# Fitting a minibinder to a streptococcal ABC transporter protein

The site on this Streptococcus ABC transporter protein poses a mixed chemical problem: its strands present backbone groups that need hydrogen-bond partners, beside hydrophobic side chains and charged loops. The starting 91-residue minibinder pairs its first and third strands with the target's and rests helices alongside. All structures and binding outcomes here are computed predictions, not measurements.

Target sequence: MDIARALLNSPDILFLDEPTTGLDIQTRKAIWELIHQLQIKEKMTVILTTHYLDEADDADMIYIVDHGQVTAKGSANQIKEHYAQNFLKVFVTDTADFKEILKEEIPFEEVRVNELLIHPETTEKALEILTCGRSFIRQFEFRPGTMDDAFMALTGREVR

Starting binder: GPPSPAEARRARRRALAAAVIEQVMEDAEREGARFIIIALAGLRSSVPRELSIRLGDLRVAVPYRVSDDGEDFNEDLVPAFIDYLRERYGR

Co-folded model of the target and the binder:
């Protein structure tokens, strides 16, 4: 309703304050698709505030603001590269054996017996670890850092 | 007389919001950005409002929300944005 009323005058600038807060997932997606199409087709400038960081991936610029201060800015990829930890979980045959074959001492947390959590700085480093320890790895899971991870690192808070 | 603690807090928040808006708008113009997200910490409980204004040839729509207690930084961003536009495109 409020977004539709604002668009009746074909604005050059649309400032949306938490436009999807309190809406279900399907409605949020529909509103995001509408905003995206309008921004492209109408050559409209859209400025949007949000705490739903999955909405941020398509933005030209993202500003992370905490206590009134910009703690990070850039594209989604730039922010994730600088602030989001990657997660590499490896299931090894024996932790001591795995540690011995690594060329360098790599920090890890053993979350369960023979289940190690590693935060490689890059995908390339993750690949190096997996290649080096291949003979002792039964399974692995790799998840690149997300905008939520970046937000927690920058603010110390979970996204709401 | 000097401002009360509450008045001082509101003035500081307003100054911070103005600085954020200035940075966002200046960066957007310089980079040619058309889709900008300000990711905010904090929960909002609020009542919807809308402001549509015309500043010269610029048409601006601000569907926004206000809190009951006025302590939400998000709430300061809307008036800071409006002030920035009035100063820049000015009426």

Each candidate mutates the binder and is compared with the parent sequence, the best design so far.

## The paired strands and their neighbours

Problem: Binder Arg59, on strand 3, pairs its backbone with target Asp12 and Ile13 and forms a salt bridge with Asp12. Binder Leu85, on helix 2, grazes Ile13. Is R59M with L85R likely to strengthen binding?

Solution: No, it probably weakens it, according to the prediction. Neither new residue makes steady contact with the target. The lost backbone pairing suggests a local shift of strand 3, which either mutation could cause.

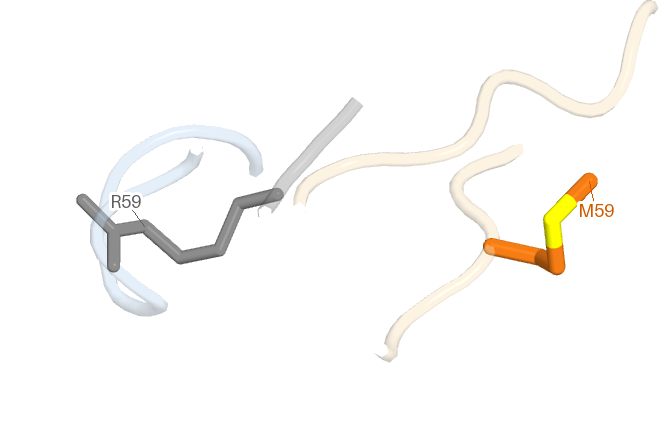
R59M, with the old binder overlaid on the new pose, shows the old side chain in gray and the new in orange; target residues, blue in close-ups, are too distant to appear. Dashes in these pictures mark polar contacts in a single prediction; the discussion ignores those that don't recur across predictions.

Problem: Binder Arg59 also hydrogen-bonds to the backbone of target Ser10. Is R59K a neutral change for binding?

Solution: Yes, it is predicted to be neutral. Lys59 keeps the strand pairing and bonds to the backbones of target Asn9 and Ser10. The salt bridge disappears, so it seems dispensable.

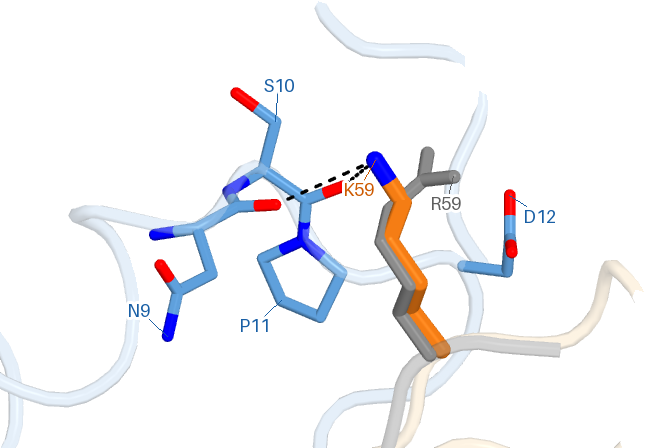
R59K is shown with target Asn9, Ser10, Pro11 and Asp12.

Problem: Binder Phe35, on strand 1, sits among target Trp32, Ile35, Gln39, Val46, Asp58 and Ala59. Does F35R reduce the binder's hold?

Solution: Yes, the predicted hold is reduced. Arg35 keeps the backbone bonds and hydrogen-bonds to target Gln39, but retains packing only against Ala59. A charged, flexible side chain is probably a poor replacement for a ring in this largely nonpolar pocket.

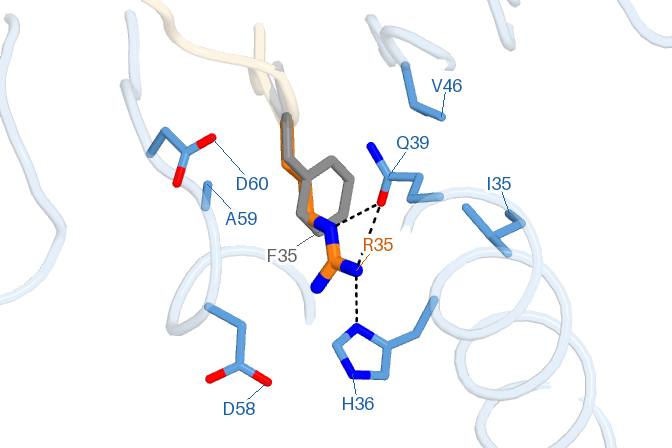
F35R is shown with target Ile35, Gln39, Val46 and Ala59.

Problem: Binder Leu40, just beyond strand 1, touches target Thr49 and Val65 and pairs its backbone with Thr50. Would L40T bind more weakly than the parent sequence, or more strongly?

Solution: More strongly, the prediction says, and L40T is carried forward. Thr40 keeps only the backbone pairing, so the contacts do not explain the gain. A smaller, polar residue may simply suit this loop.

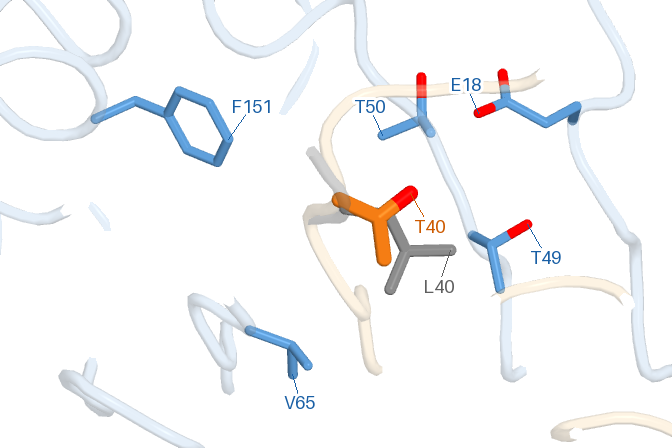
L40T is shown with target Glu18, Thr49, Thr50 and Val65.

Problem: Binder Ile37, on strand 1, nestles against target Trp32, Leu48, Ala56, Ala59 and Ile62. Is the I37V candidate at least as good as the parent sequence?

Solution: Yes, it roughly matches it in predicted binding, though it is not adopted. Val37 loses target Ile62 but keeps the other contacts, suggesting that the pocket tolerates one carbon less.

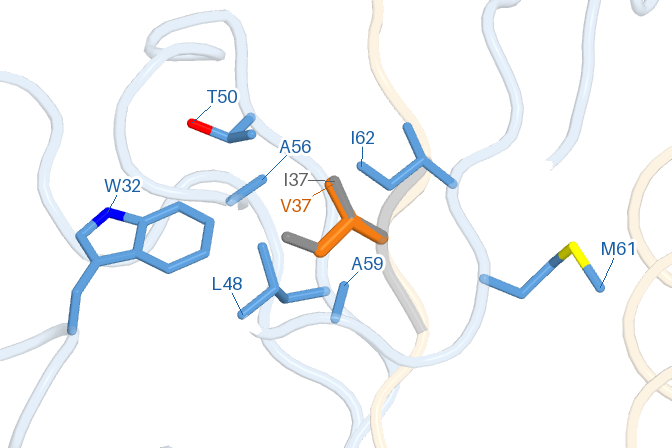
I37V is shown with target Trp32, Leu48, Ala56 and Ile62.

Problem: Binder Glu50, on strand 2, forms a salt bridge with target Arg5 but lies near the negative Asp2. Would E50L, together with I37V in the pocket just described, be a step backward?

Solution: No, it is a predicted step forward, and both mutations are kept. Leu50 lies against target Arg5 and Ala6, while Val37 behaves as before. Since I37V alone is neutral, E50L probably supplies the gain, with nonpolar contact and relief from charge repulsion outweighing the lost salt bridge.

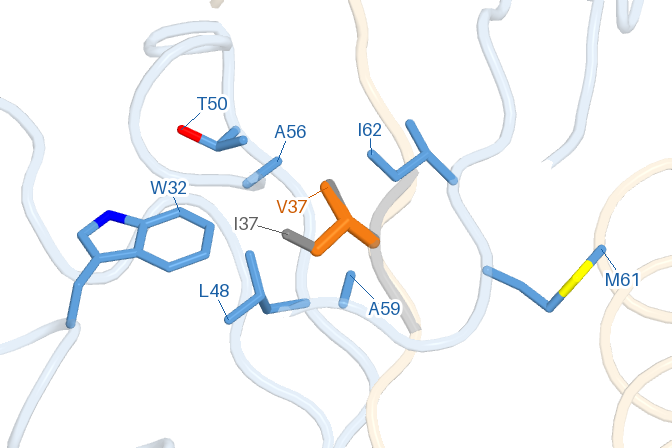
I37V in this candidate is shown with target Trp32, Leu48, Ala56 and Ala59.

## The flanking helices, strand 1 and its loop

Problem: Binder Leu16, on helix 1, rests on target Gly68. Is L16Q likely to strengthen binding?

Solution: No, the computed effect is about neutral, and leucine stays. Gln16 still touches Gly68 and adds a hydrogen bond to the backbone of target His67, which may only repay the cost of shedding water.

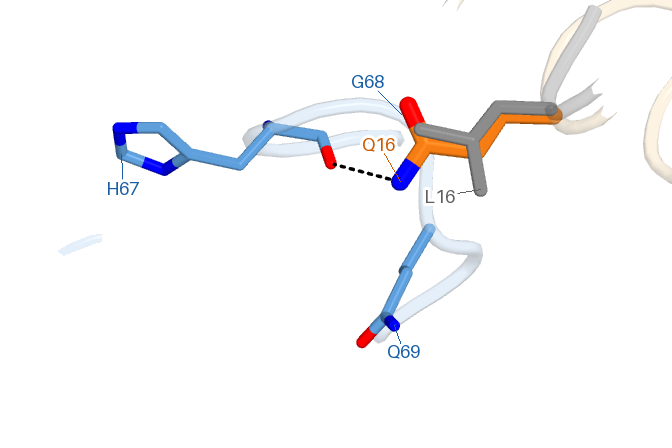
L16Q is shown with target His67, Gly68 and Gln69.

Problem: In the parent sequence, the target pocket around binder Phe35 also includes His36 and Leu48, while binder Leu85 just brushes target Ile13. Is F35I with L85W a neutral change?

Solution: No, it is predicted to be severely detrimental. Trp85 reaches Ile13, but the new isoleucine loses target Ile35, Val46, Leu48 and Asp58. An underfilled pocket would fit the F35R result, although the bulky tryptophan may share the blame.

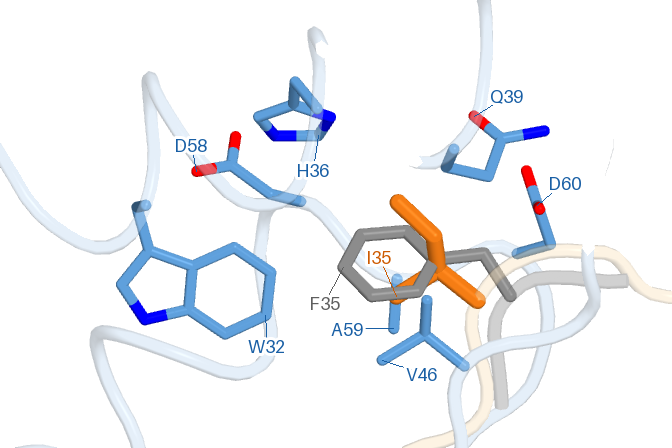
F35I is shown with target Trp32, His36, Gln39 and Val46.

Problem: Binder Leu43, in the loop after strand 1, contacts target Glu18. Does L43V loosen the binder's hold?

Solution: No, the modelled hold is essentially unaffected, and the parent sequence stands. Val43 touches target Glu18 and Thr21, a polar surface that probably cares little about the exact shape of a hydrocarbon.

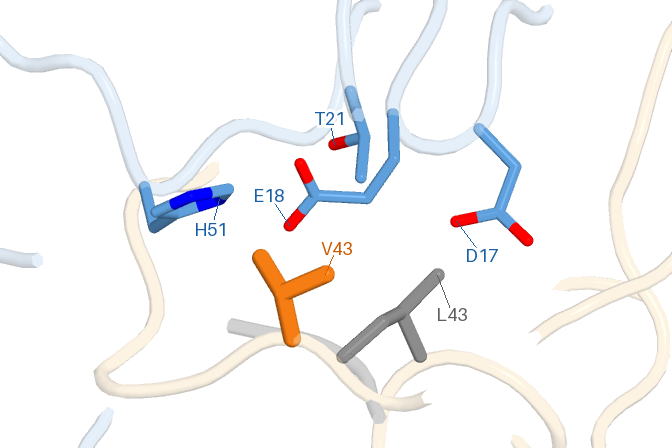
L43V is shown with target Asp17, Glu18, Thr21 and His51.

Problem: Binder Ala41, in the same loop, skims target His51, Phe151 and Arg157. Binder Leu58, on strand 3, contacts target Asp12 and Ile13. Would A41M with L58Y bind more weakly or more strongly?

Solution: Weaker binding is expected. Met41 settles against Phe151 and Arg157, but Tyr58 loses Asp12, and the binder's helices lose contacts with target Phe15, Val65 and Val70. Added bulk at either position may disturb the wider fit.

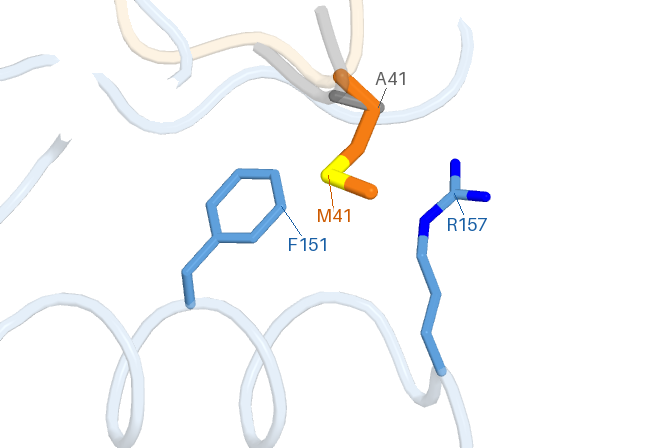
A41M is shown with target Phe151 and Arg157.

## Strand 3 and the interface margins

Problem: Binder Pro63, on strand 3, touches target Ala6, Leu14 and Leu16 and pairs its backbone with Asp17. If the bar is binding at least as well as the parent sequence, does P63L clear it?

Solution: Yes, it is predicted to surpass it, and P63L is retained. Leu63 contacts target Asp2, Ile3, Leu16 and Pro19 and adds backbone pairing with Phe15. Proline lacks a backbone NH, so leucine probably helps by supplying that donor as well as a longer reach.

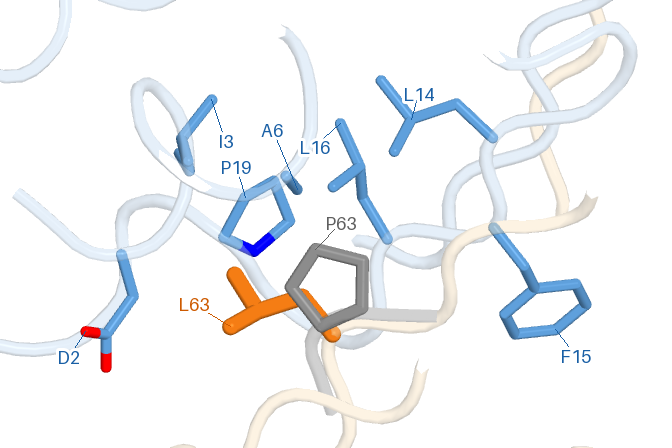
P63L is shown with target Asp2, Ile3, Phe15, Leu16 and Pro19.

Problem: Binder Glu31, on helix 1, hardly reaches target Met61, and binder Gly42, in the loop after strand 1, only grazes target His51. Would E31L with G42P be a step backward?

Solution: No, the prediction is more like standing still, and neither is kept. Leu31 now leans on Met61 and Pro42 on His51, but these contacts may be too peripheral to matter.

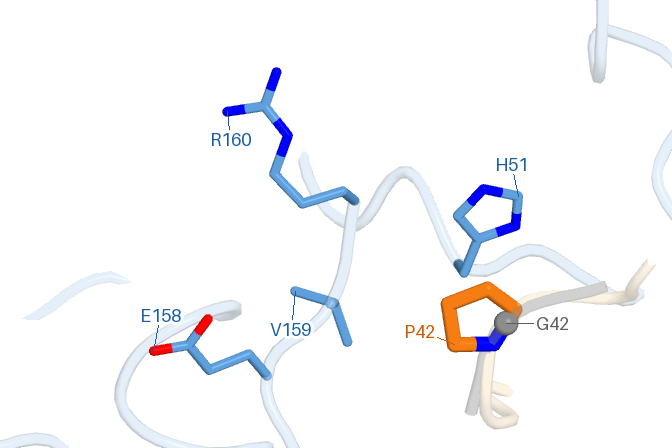
G42P is shown with target His51, Glu158, Val159 and Arg160.

Problem: Binder Ser52, on strand 2, has no lasting contact with the target. Is S52H likely to strengthen binding?

Solution: No, it is computed to be roughly neutral, so serine remains. His52 meets target Ala6, perhaps covering too little surface to help.

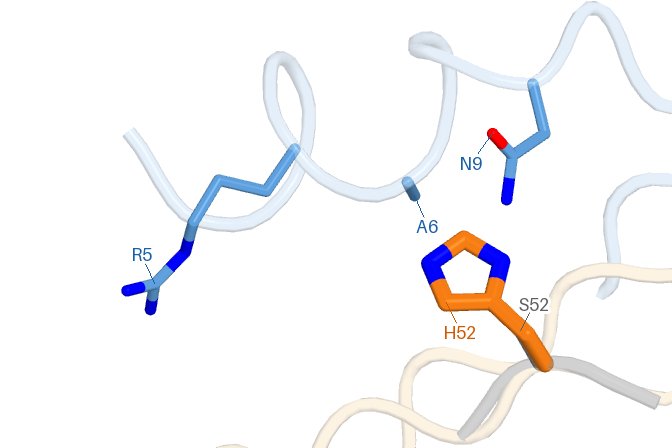
S52H is shown with target Arg5, Ala6 and Asn9.

## The face of the target's sheet

Problem: Binder Ile36, on strand 1, lies against target Ile47 and Tyr63 and pairs its backbone with Val46 and Leu48. Binder Leu43 touches target Glu18. Is I36V with L43V neutral for binding?

Solution: Yes, predicted binding is about the same, and the pair is set aside. Val36 loses Ile47 but keeps the rest, while Val43 exchanges Glu18 for target Arg160. The intact strand pairing may be what counts.

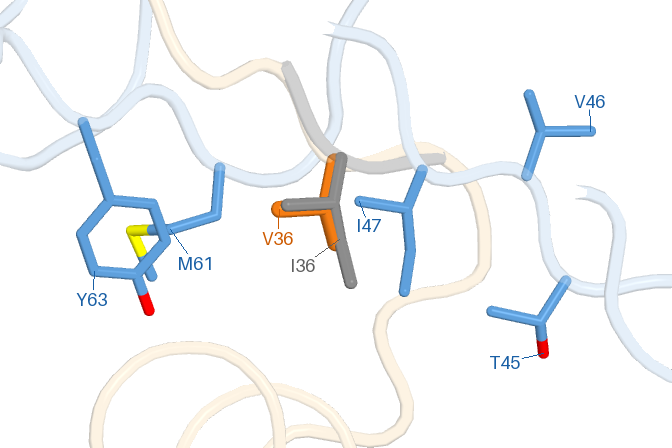
I36V in this candidate is shown with target Val46, Ile47 and Tyr63.

Problem: Does I36V alone, shortening the binder side chain beside target Ile47 and Tyr63, reduce the hold?

Solution: No, the expected hold barely changes, and the parent sequence stays. Val36 again gives up only Ile47. Valine, like isoleucine, favors strands, which probably makes it an adequate substitute.

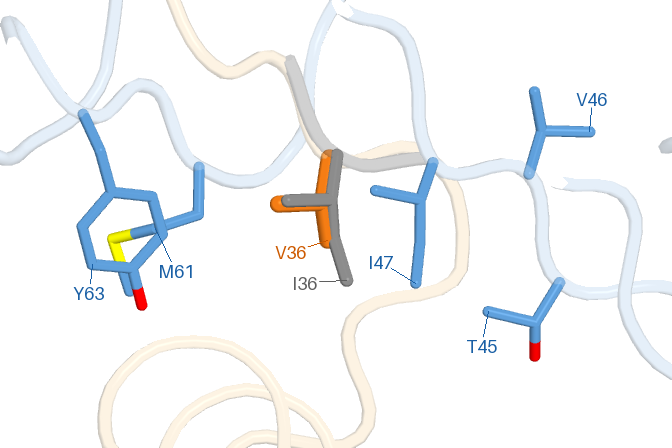
I36V is shown with target Thr45, Ile47, Met61 and Tyr63.

Problem: Binder Phe81, on helix 2, presses against target Ile13 and Phe15. Would F81Y bind more weakly than the parent sequence, or more strongly?

Solution: More weakly, by prediction. Tyr81 keeps those neighbours and adds target Ile47, while binder Arg65 loses its hydrogen bond to target Thr21. The local contacts do not explain the decline, but burying a hydroxyl among nonpolar groups may be costly.

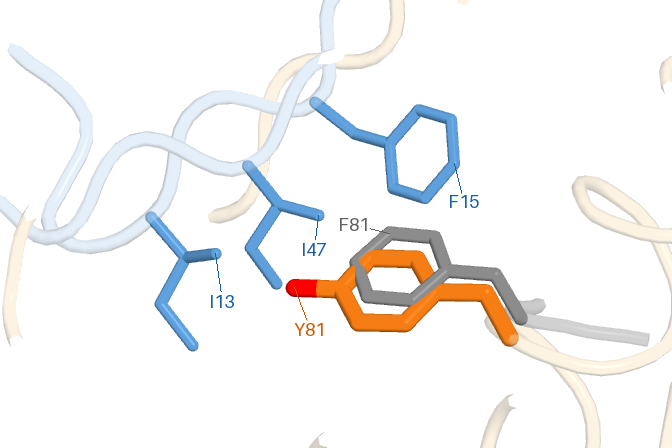
F81Y is shown with target Ile13, Phe15 and Ile47.

## The whole interface

The best design carries I37V, L40T, E50L and P63L. It is predicted to bind far better than the starting binder, with a confidently modelled interface.

Final binder: GPPSPAEARRARRRALAAAVIEQVMEDAEREGARFIVIATAGLRSSVPRLLSIRLGDLRVAVLYRVSDDGEDFNEDLVPAFIDYLRERYGR

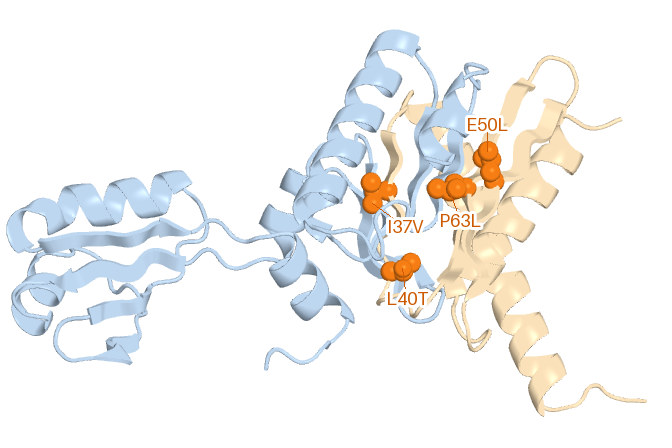
The final complex shows the target in pale blue and the binder in pale orange, with side chains that differ from the start as orange spheres.

The predictions favor a binder built on backbone pairing, through binder residues 34 to 40 and 59 to 63, with nonpolar side chains covering the adjacent target surface. On the binder, they favor phenylalanine at 35 for the pocket by target Trp32 and Val46, and at 81 against target Ile13 and Phe15. Isoleucine or valine serves at binder positions 36 and 37, and arginine or lysine at 59. Threonine is preferred to leucine at 40, while leucine is preferred to glutamate at 50, near target Asp2, and to proline at 63, where it extends the pairing.

They argue against arginine at binder position 35 and tyrosine at 81, and against the combinations R59M with L85R, A41M with L58Y, and especially F35I with L85W. Extra contacts at binder positions 16, 31, 42 and 52 bring no clear predicted gain.